The starting design was a 68-residue helical minibinder, and modelling gave it no settled position on its target, a NUDIX domain-containing protein from an Ignavibacteria bacterium. Every structure and binding effect described here was computed, not measured.

Target: MPEIVSKIAEVFIYRKNNEKIEYLLLKRSEDEVYPGIWSIAGGKIKANETAFQTAYREMREETGLNAIHFYAVDTVNVFYEVSDDMFHLTPVFLAETDDTDVVLSDEHTEFKWAEYEEAYEDIHWSAWKKNLKVIEKTLKNENLFRTLKRIDIQII

Starting design: QRRLNFREIVMEMVAKFKENGGRLSEDDMAFYIQQFQEDVDDGLVADDNKETFAMVVQQIQQQQEQQQ

Predicted complex (target, then binder):
């Protein structure tokens, strides 16, 4: 019987700059798996954390940024992996920041703020591209925006 | 009478599939498809989530066929 697992939490980080939405991309260090790719913040869910606690902790650790709004996105990546006989569900989070100073951890060597088209082109995995597309549409459509579930930062 | 959002629909479908020994009944499948369609009709589902839903349905159906 397939198990259901969530091993990773991911967070897309954006800012508003003169009414434009810009997404934060992070370039992975040469010491990491898949070195040099453009990625998003995230990491393994710790046994004593919820997925949203992991997502926010990883955001702060990897970028030094704090969110002014933090959301669960009404989407989920689901795939069945033959090698482990598991359904993998990856929750997706979204953070708005107004901080200007990114301070990278050792996991990344570069960062950039990119509008949708550049961010979509540059992030590495097709699953990330799909999630970014959902997020972009969500931020620009009032009905979809209402599907975001706000998470109170104080409970994180 | 709880209204399910897209993420809840997917998670409950997969949970029921596991609960039922790697099966999702025709009645349960119809229920989740209807919940999904209601969200689509109300403009609450991004287009890429429509593709994700179709893939989840397909994955469940393929797993059930392998058990036959």
């Amino acid at each position: 019987m397939p198990e259901i697992v969530s091993k990773i939490a991911e967070v897309f980080i954006y800012r508003k700059n003169n009414e434009k939405i810009e997404y934060l991309l992070l370039k992975r260090s040469e010491d990491e798996v898949y070195p040099g790719i453009w990625s998003i913040a995230g990491g393994k869910i710790k046994a004593n954390e919820t997925a949203f606690q992991t997502a926010y902790r990883e955001m702060r650790e990897e970028t030094g940024l704090n969110a002014i709004h933090f959301y669960a996105v009404d989407t989920v990546n689901v795939f069945y992996e033959v090698s482990d006989d598991m359904f993998h569900l990856t929750p997706v989070f979204l953070a708005e920041t107004d901080d200007t100073d990114v301070v990278l951890s050792d996991e990344h060597t570069e960062f950039k703020w990119a509008e949708y088209e550049e961010a979509y082109e540059d992030i590495h995995w097709s699953a990330w591209k799909k999630n970014l597309k959902v997020i972009e549409k969500t931020l620009k459509n009032e009905n979809l925006f209402r599907t975001l579930k706000r998470i109170d930062i104080q409970i994180i | 009478q709880r209204r399910l959002n897209f993420r809840e629909i997917v998670m409950e479908m997969v949970a029921k599939f596991k609960e039922n020994g790697g099966r999702l009944s025709e009645d349960d499948m119809a229920f989740y498809i209807q919940q999904f369609q209601e969200d689509v009709d109300d403009g609450l589902v991004a287009d890429d989530n429509k593709e994700t839903f179709a893939m989840v349905v397909q994955q469940i159906q393929q797993q059930q066929e392998q058990q036959q």

Each variant carried swaps in the binder and was compared with the template, the best design up to that point.

The first variant combined Arg7→Ala in helix 1 with Asp48→Glu in helix 3, neither of which had defined contacts. The modelled interaction got stronger, and this became the template. Ala7 lay against target Asp74 and hydrogen-bonded to it through its backbone. Glu48 rested on target Lys130, Lys133 and Val134, forming salt bridges to Lys133 and Lys137. An acid plausibly suits that lysine-rich helix, though either swap could explain the gain.

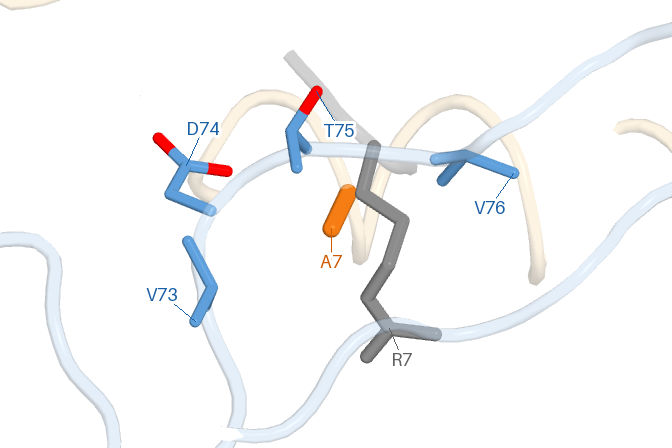
Arg7→Ala near target Asp74 and Thr75, with the old side chain gray, the new one orange and target residues blue. The close-ups each come from a single predicted structure, whose polar contacts are dashed; only those that persist from model to model count as bonds in the text.

Glu48→His removed that acid, while Gln63→Tyr replaced a helix 3 residue that touched target Met1 and Ile4 and hydrogen-bonded to the Pro2 backbone. The pair was predicted to be deleterious. The binder's position became uncertain again, perhaps for want of the salt bridges.

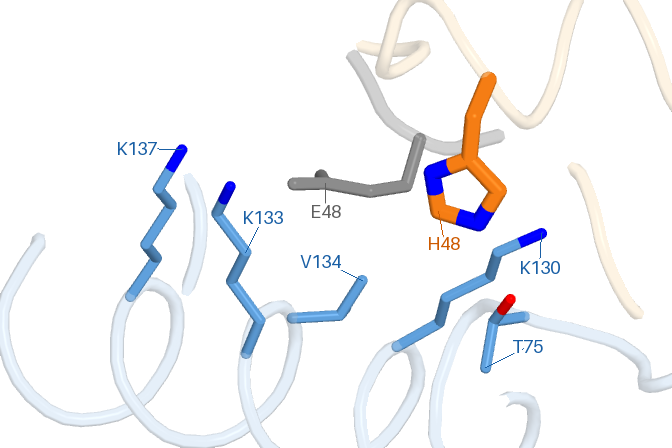
Glu48→His with target Lys130, Lys133 and Lys137.

Next came Asn5→Lys and Val56→Tyr. Asn5, in a loop, had touched target Asp74 and hydrogen-bonded to the Thr147 backbone; Val56, in helix 3, had met target Val78. Predicted binding was far worse, with no reliable placement. Repulsion from target Lys149 or crowding by the tyrosine might be responsible.

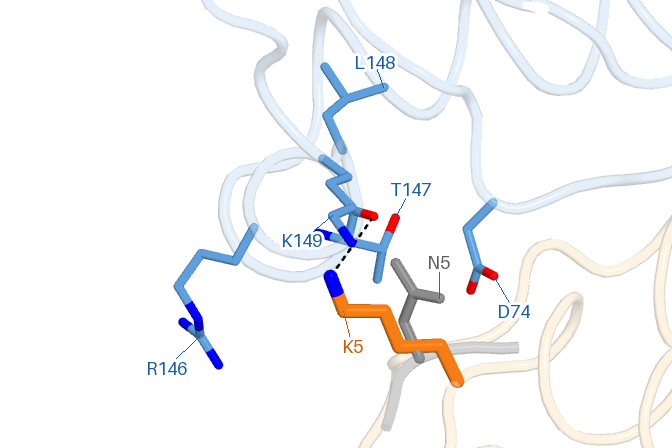
Asn5→Lys with target Asp74, Thr147 and Lys149.

Glu8→Tyr took away a helix 1 salt bridge to target Lys149, and Val45→Ile enlarged a loop residue that grazed target Leu144. The modelled interaction weakened. Again no clear arrangement emerged, with the missing charge pair one possible cause.

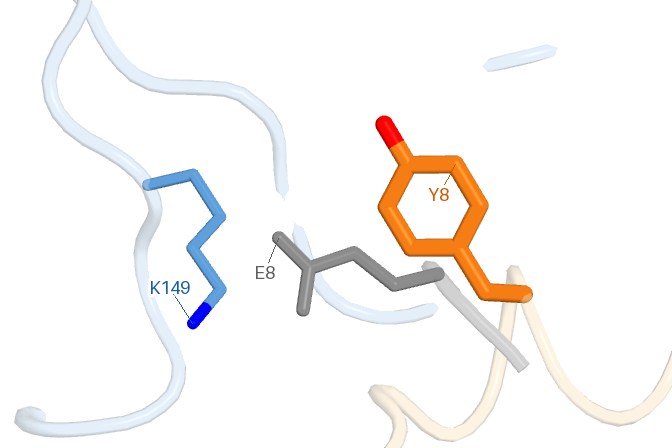
Glu8→Tyr beside target Lys149.

Met11→Phe was tried alone, at a helix 1 position touching target Leu89. It was predicted to be highly beneficial and entered the template. The ring reached target Val76 and Pro91 as well as Leu89, suggesting that a broad, rigid side chain covered this hydrophobic patch better than flexible methionine.

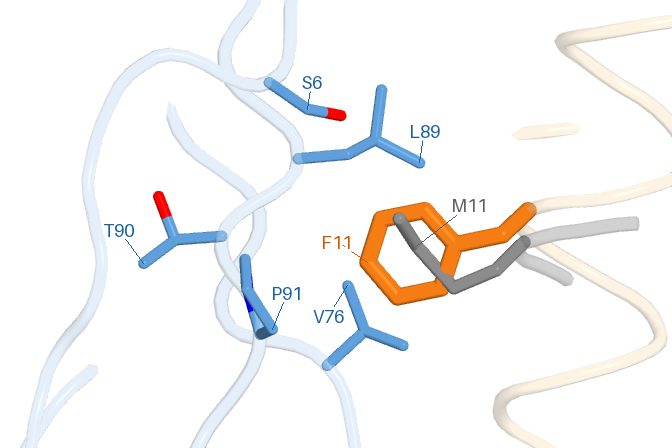
Met11→Phe among target Val76, Leu89 and Pro91.

In helix 3, Thr52→Tyr and Gln66→Met changed residues resting on target Val78 and Met1, respectively. This variant was predicted to bind much worse. Tyr52 met target Asn77, Lys130 and the Val78 backbone, while Met66 found no lasting partner. The binder shifted, parting its Phe11 from target Val76 and Pro91, possibly to accommodate the bulky tyrosine.

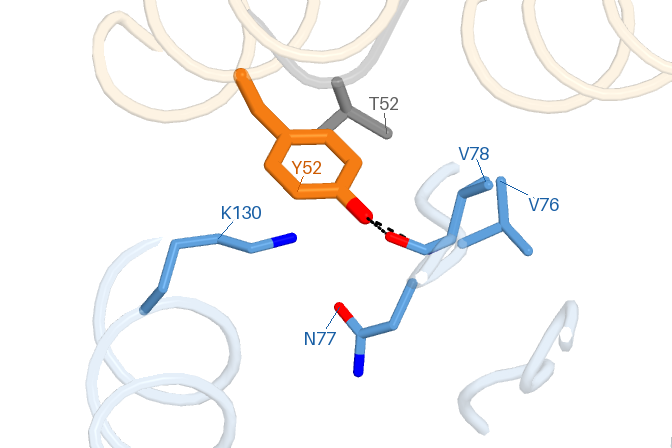
Thr52→Tyr with target Asn77, Val78 and Lys130.

Asn5→Tyr was paired with Gln59→Ile in helix 3. Asn5 had lain against target Asp74, and Gln59 against target Ile4 and Phe87. Predicted binding improved, and both swaps were kept. Tyr5 leaned on target Thr147 and Lys149. Ile59 retained the glutamine's two hydrophobic partners and probably matched them better, although its contribution was not isolated.

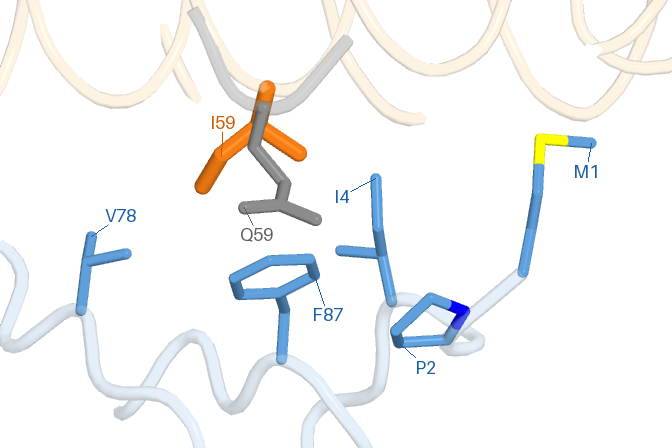
Gln59→Ile with target Ile4 and Phe87.

Val14→Leu altered a helix 1 contact with target Ile4 and Leu89, and Ile59→Leu altered the one with Ile4 and Phe87. The pair was predicted to be neutral, so the template stood. Leu14 kept only target Ile4 and Leu59 only Phe87. New contacts elsewhere, including a salt bridge from binder Lys18 to target Glu3, may have compensated.

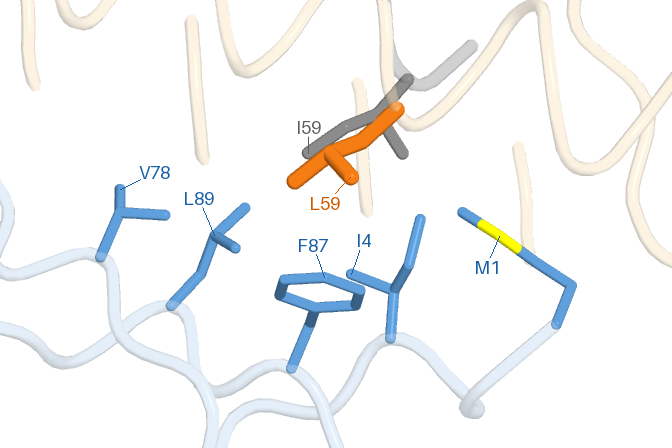
Ile59→Leu near target Ile4, Phe87 and Leu89.

Leu44→Phe, at a loop position touching target Asn143 and Thr147, accompanied Glu48→His at the lysine-facing position. The modelled interaction got weaker. Phe44 lay against target Lys133, Val134 and Lys137 instead. His48 hydrogen-bonded to target Thr75 and kept Lys130 and Val134, but made neither salt bridge, a likely cost for a largely uncharged residue.

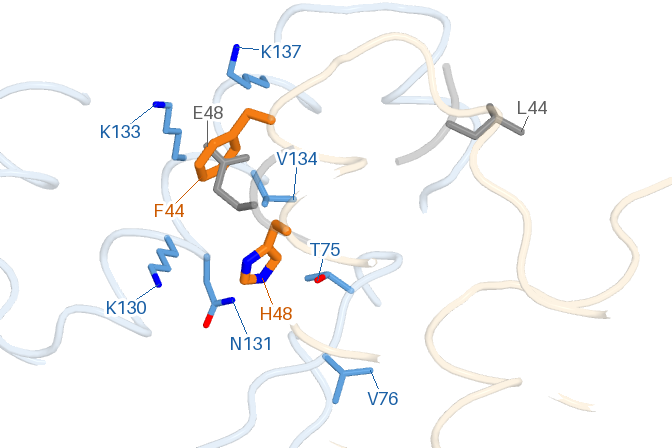
Glu48→His and Leu44→Phe near target Thr75, Lys133, Val134 and Lys137.

Ile59→Ser and Gln66→Trp replaced residues that met target Ile4 and Phe87, and target Met1, respectively. Predicted binding fell sharply. Ser59 only brushed Phe87, Trp66 had no persistent contact, and binder Gln63 lost its hydrogen bond to target Pro2. Serine was probably too small and polar for this site.

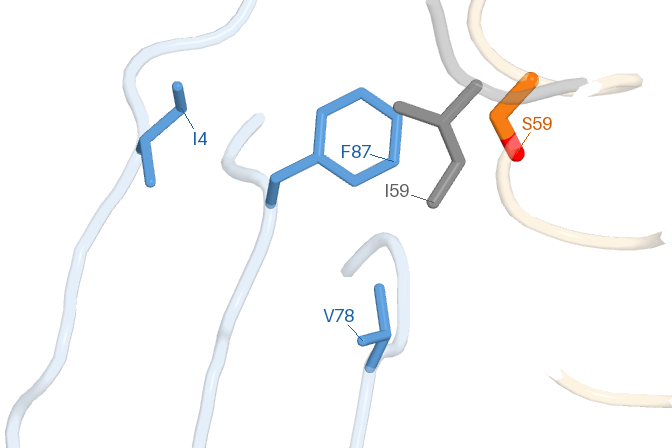
Ile59→Ser with target Ile4 and Phe87.

Phe11→Ile, on its own, exchanged the ring then lying on target Val76 and Pro91. It was predicted to be deleterious. Ile11 made no stable contact, and binder Ile59 lost target Ile4. Hydrophobicity alone seemed insufficient here without the ring's reach.

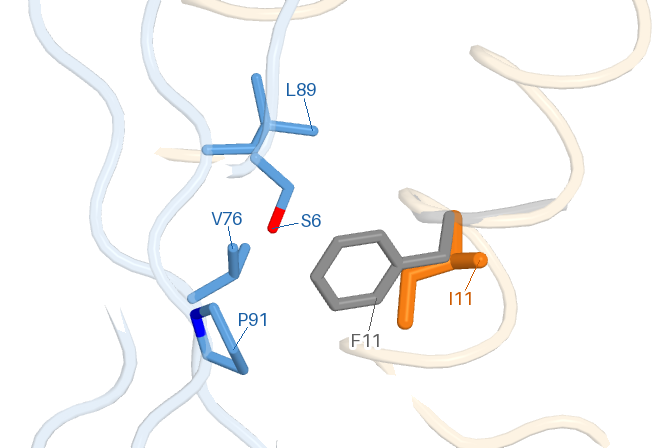
Phe11→Ile with target Val76, Leu89 and Pro91.

Glu51→Asp shortened a helix 3 residue with no regular partner, while Ile59→Pro changed the contact with target Ile4 and Phe87. The modelled interaction became much weaker. Asp51 stayed unengaged, Pro59 touched only target Met1, and the bond from binder Gln63 to target Pro2 disappeared. Proline lacks a backbone NH and may also have distorted the helix.

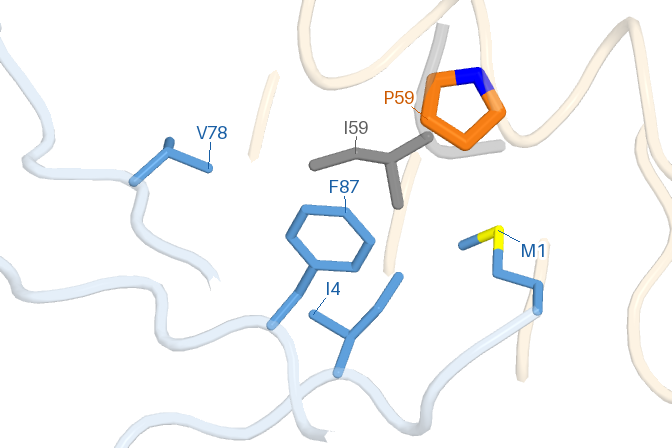
Ile59→Pro near target Met1, Ile4 and Phe87.

Glu12→Asp, at a helix 1 position free of the target, came with Gln63→Ile, where glutamine had engaged target Met1 and the Pro2 backbone. Predicted binding was essentially unchanged, and neither was adopted. Asp12 remained free, and Ile63 met target Ile4, perhaps offsetting the lost hydrogen bond.

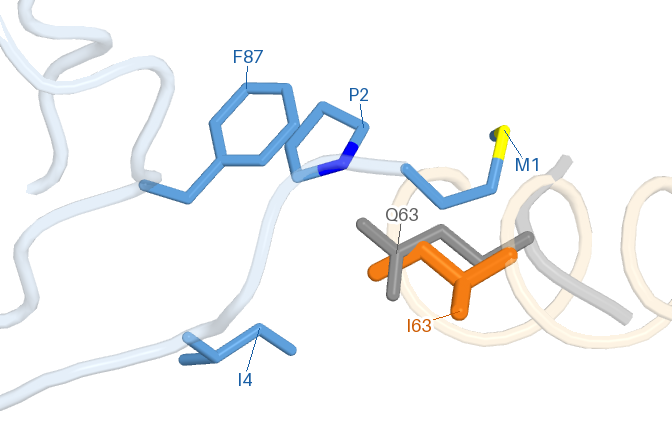
Gln63→Ile with target Met1, Pro2 and Ile4.

Another variant joined Glu8→Thr with the loop swaps Leu44→Met and Ala46→Pro. The old residues had, in order, paired with target Lys149, touched Asn143 and Thr147, and touched Val134. It was predicted to bind worse. Met44 met target Asn143 and Leu144, and Pro46 kept Val134, but Thr8 scarcely reached Lys149. As with Tyr8, losing the acid was a plausible cause.

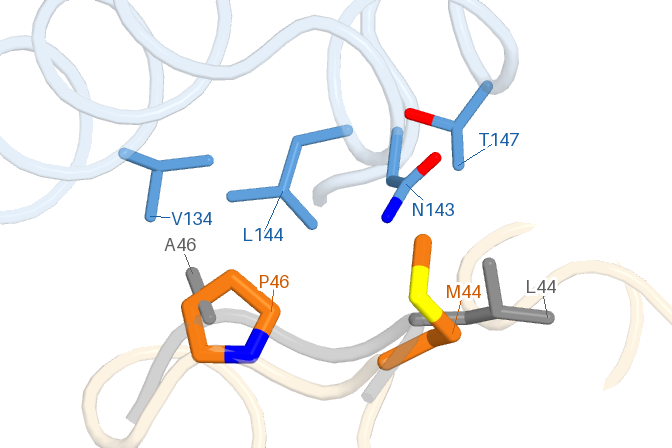
Leu44→Met and Ala46→Pro with target Val134, Asn143, Leu144 and Thr147.

Ala7→Glu and Glu48→Leu changed the residues facing target Asp74 and the lysine-rich helix. Together they were predicted to be strongly deleterious. Glu7 kept its backbone hydrogen bond but brought negative charge close to Asp74. Leu48 touched target Lys130 and Val134 without any salt bridges. Both electrostatic changes probably hurt.

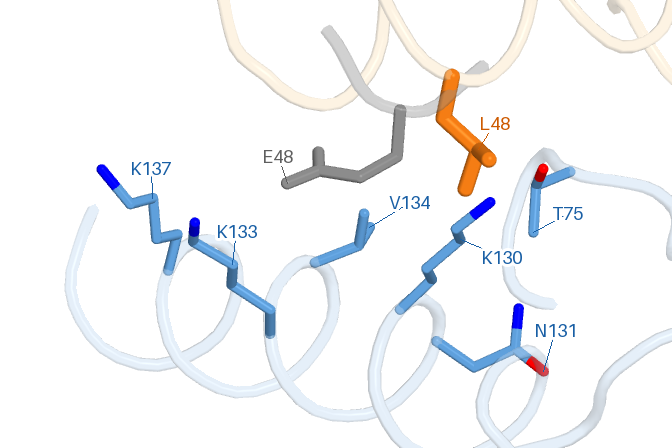
Glu48→Leu with target Lys130, Lys133, Val134 and Lys137.

Tyr5→Asp, Ile33→Glu and Ala46→Pro were then combined. Tyr5 had rested on target Thr147 and Lys149, Ile33 in helix 2 had no consistent contact, and Ala46 had met target Val134. The modelled interaction strengthened, making this the template. Asp5 formed a salt bridge to target Lys149, despite sitting near the like-charged Asp74. Pro46 added target Leu144, while Glu33 stayed off the interface. The charge pair may have helped, but credit could not be assigned, and Pro46 had also appeared in a weaker variant.

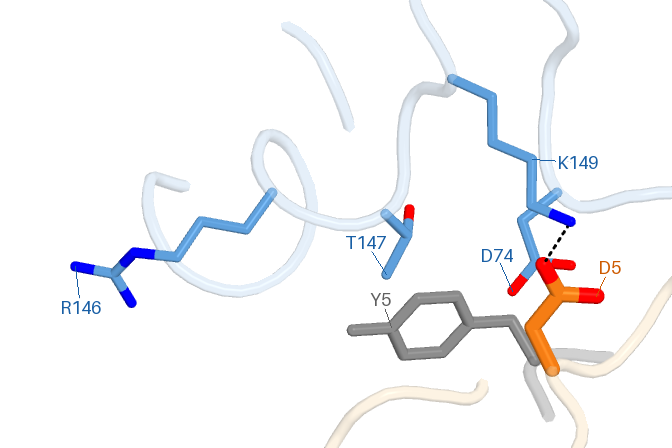
Tyr5→Asp with target Asp74, Thr147 and Lys149.

Glu19→Lys in helix 1 and Asp27→Glu in helix 2 involved residues without lasting target contacts. Their predicted effect was neutral, and the template was retained. Neither new residue engaged the target, which probably explained why even a charge reversal mattered little.

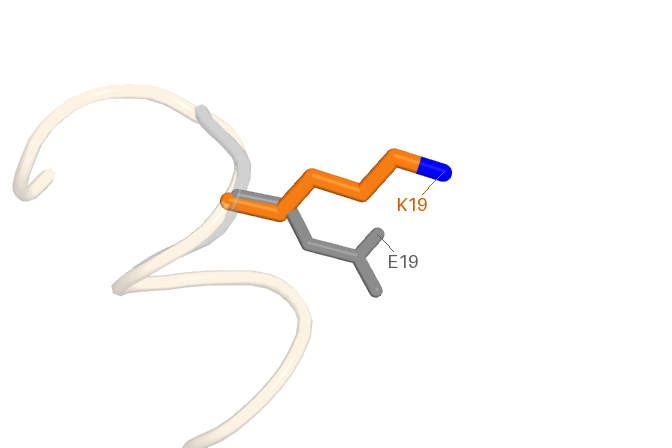
Glu19→Lys, with no target residue near enough to draw.

Met55→Leu, where helix 3 met target Val78, was tested with Gln63→Ile, where it met target Met1, Ile4 and the Pro2 backbone. The variant was predicted to bind about as well and was not kept. Both new residues preserved the nonpolar contacts, again suggesting that the Pro2 hydrogen bond was dispensable.

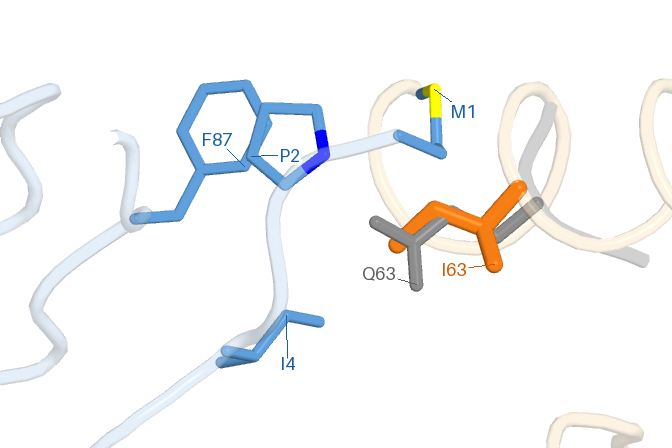
Gln63→Ile beside target Met1, Pro2, Ile4 and Phe87.

The best design overall therefore carried Asn5→Asp, Arg7→Ala, Met11→Phe, Ile33→Glu, Ala46→Pro, Asp48→Glu and Gln59→Ile. It had a confidently modelled interface and was predicted to bind far better than the start.

Final design: QRRLDFAEIVFEMVAKFKENGGRLSEDDMAFYEQQFQEDVDDGLVPDENKETFAMVVQIIQQQQEQQQ

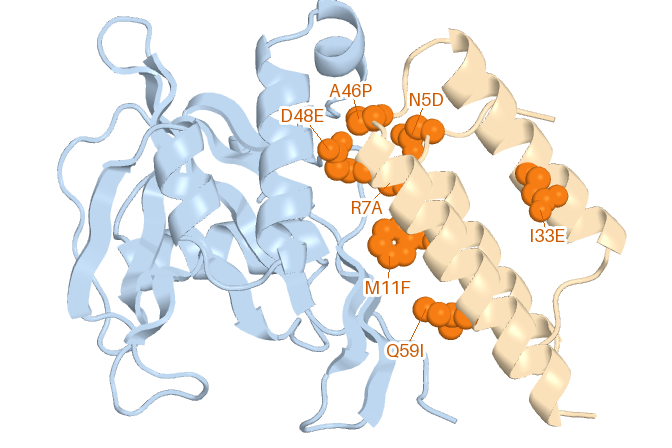
The final complex, with the target pale blue, the binder pale orange and side chains that differ from the start as orange spheres.

The predictions favored a hydrophobic centre flanked by acids. The clearest preference, tested by single swaps, was for phenylalanine at binder position 11, covering target Val76, Leu89 and Pro91. The other preferences were inferred from combined swaps. Position 59 suited isoleucine or leucine near target Ile4 and Phe87. Glutamate at 48 matched target Lys133 and Lys137, and glutamate at 8 matched target Lys149. Position 5, also beside Lys149, accepted aspartate or tyrosine, while alanine at 7 let the binder's backbone bond to target Asp74 without added charge.

The predictions argued against removing the acids at binder positions 8 and 48, or placing lysine at 5, glutamate at 7, isoleucine at 11, or serine or proline at 59. Tyrosine at 52, 56 or 63 also appeared only in variants predicted to bind worse.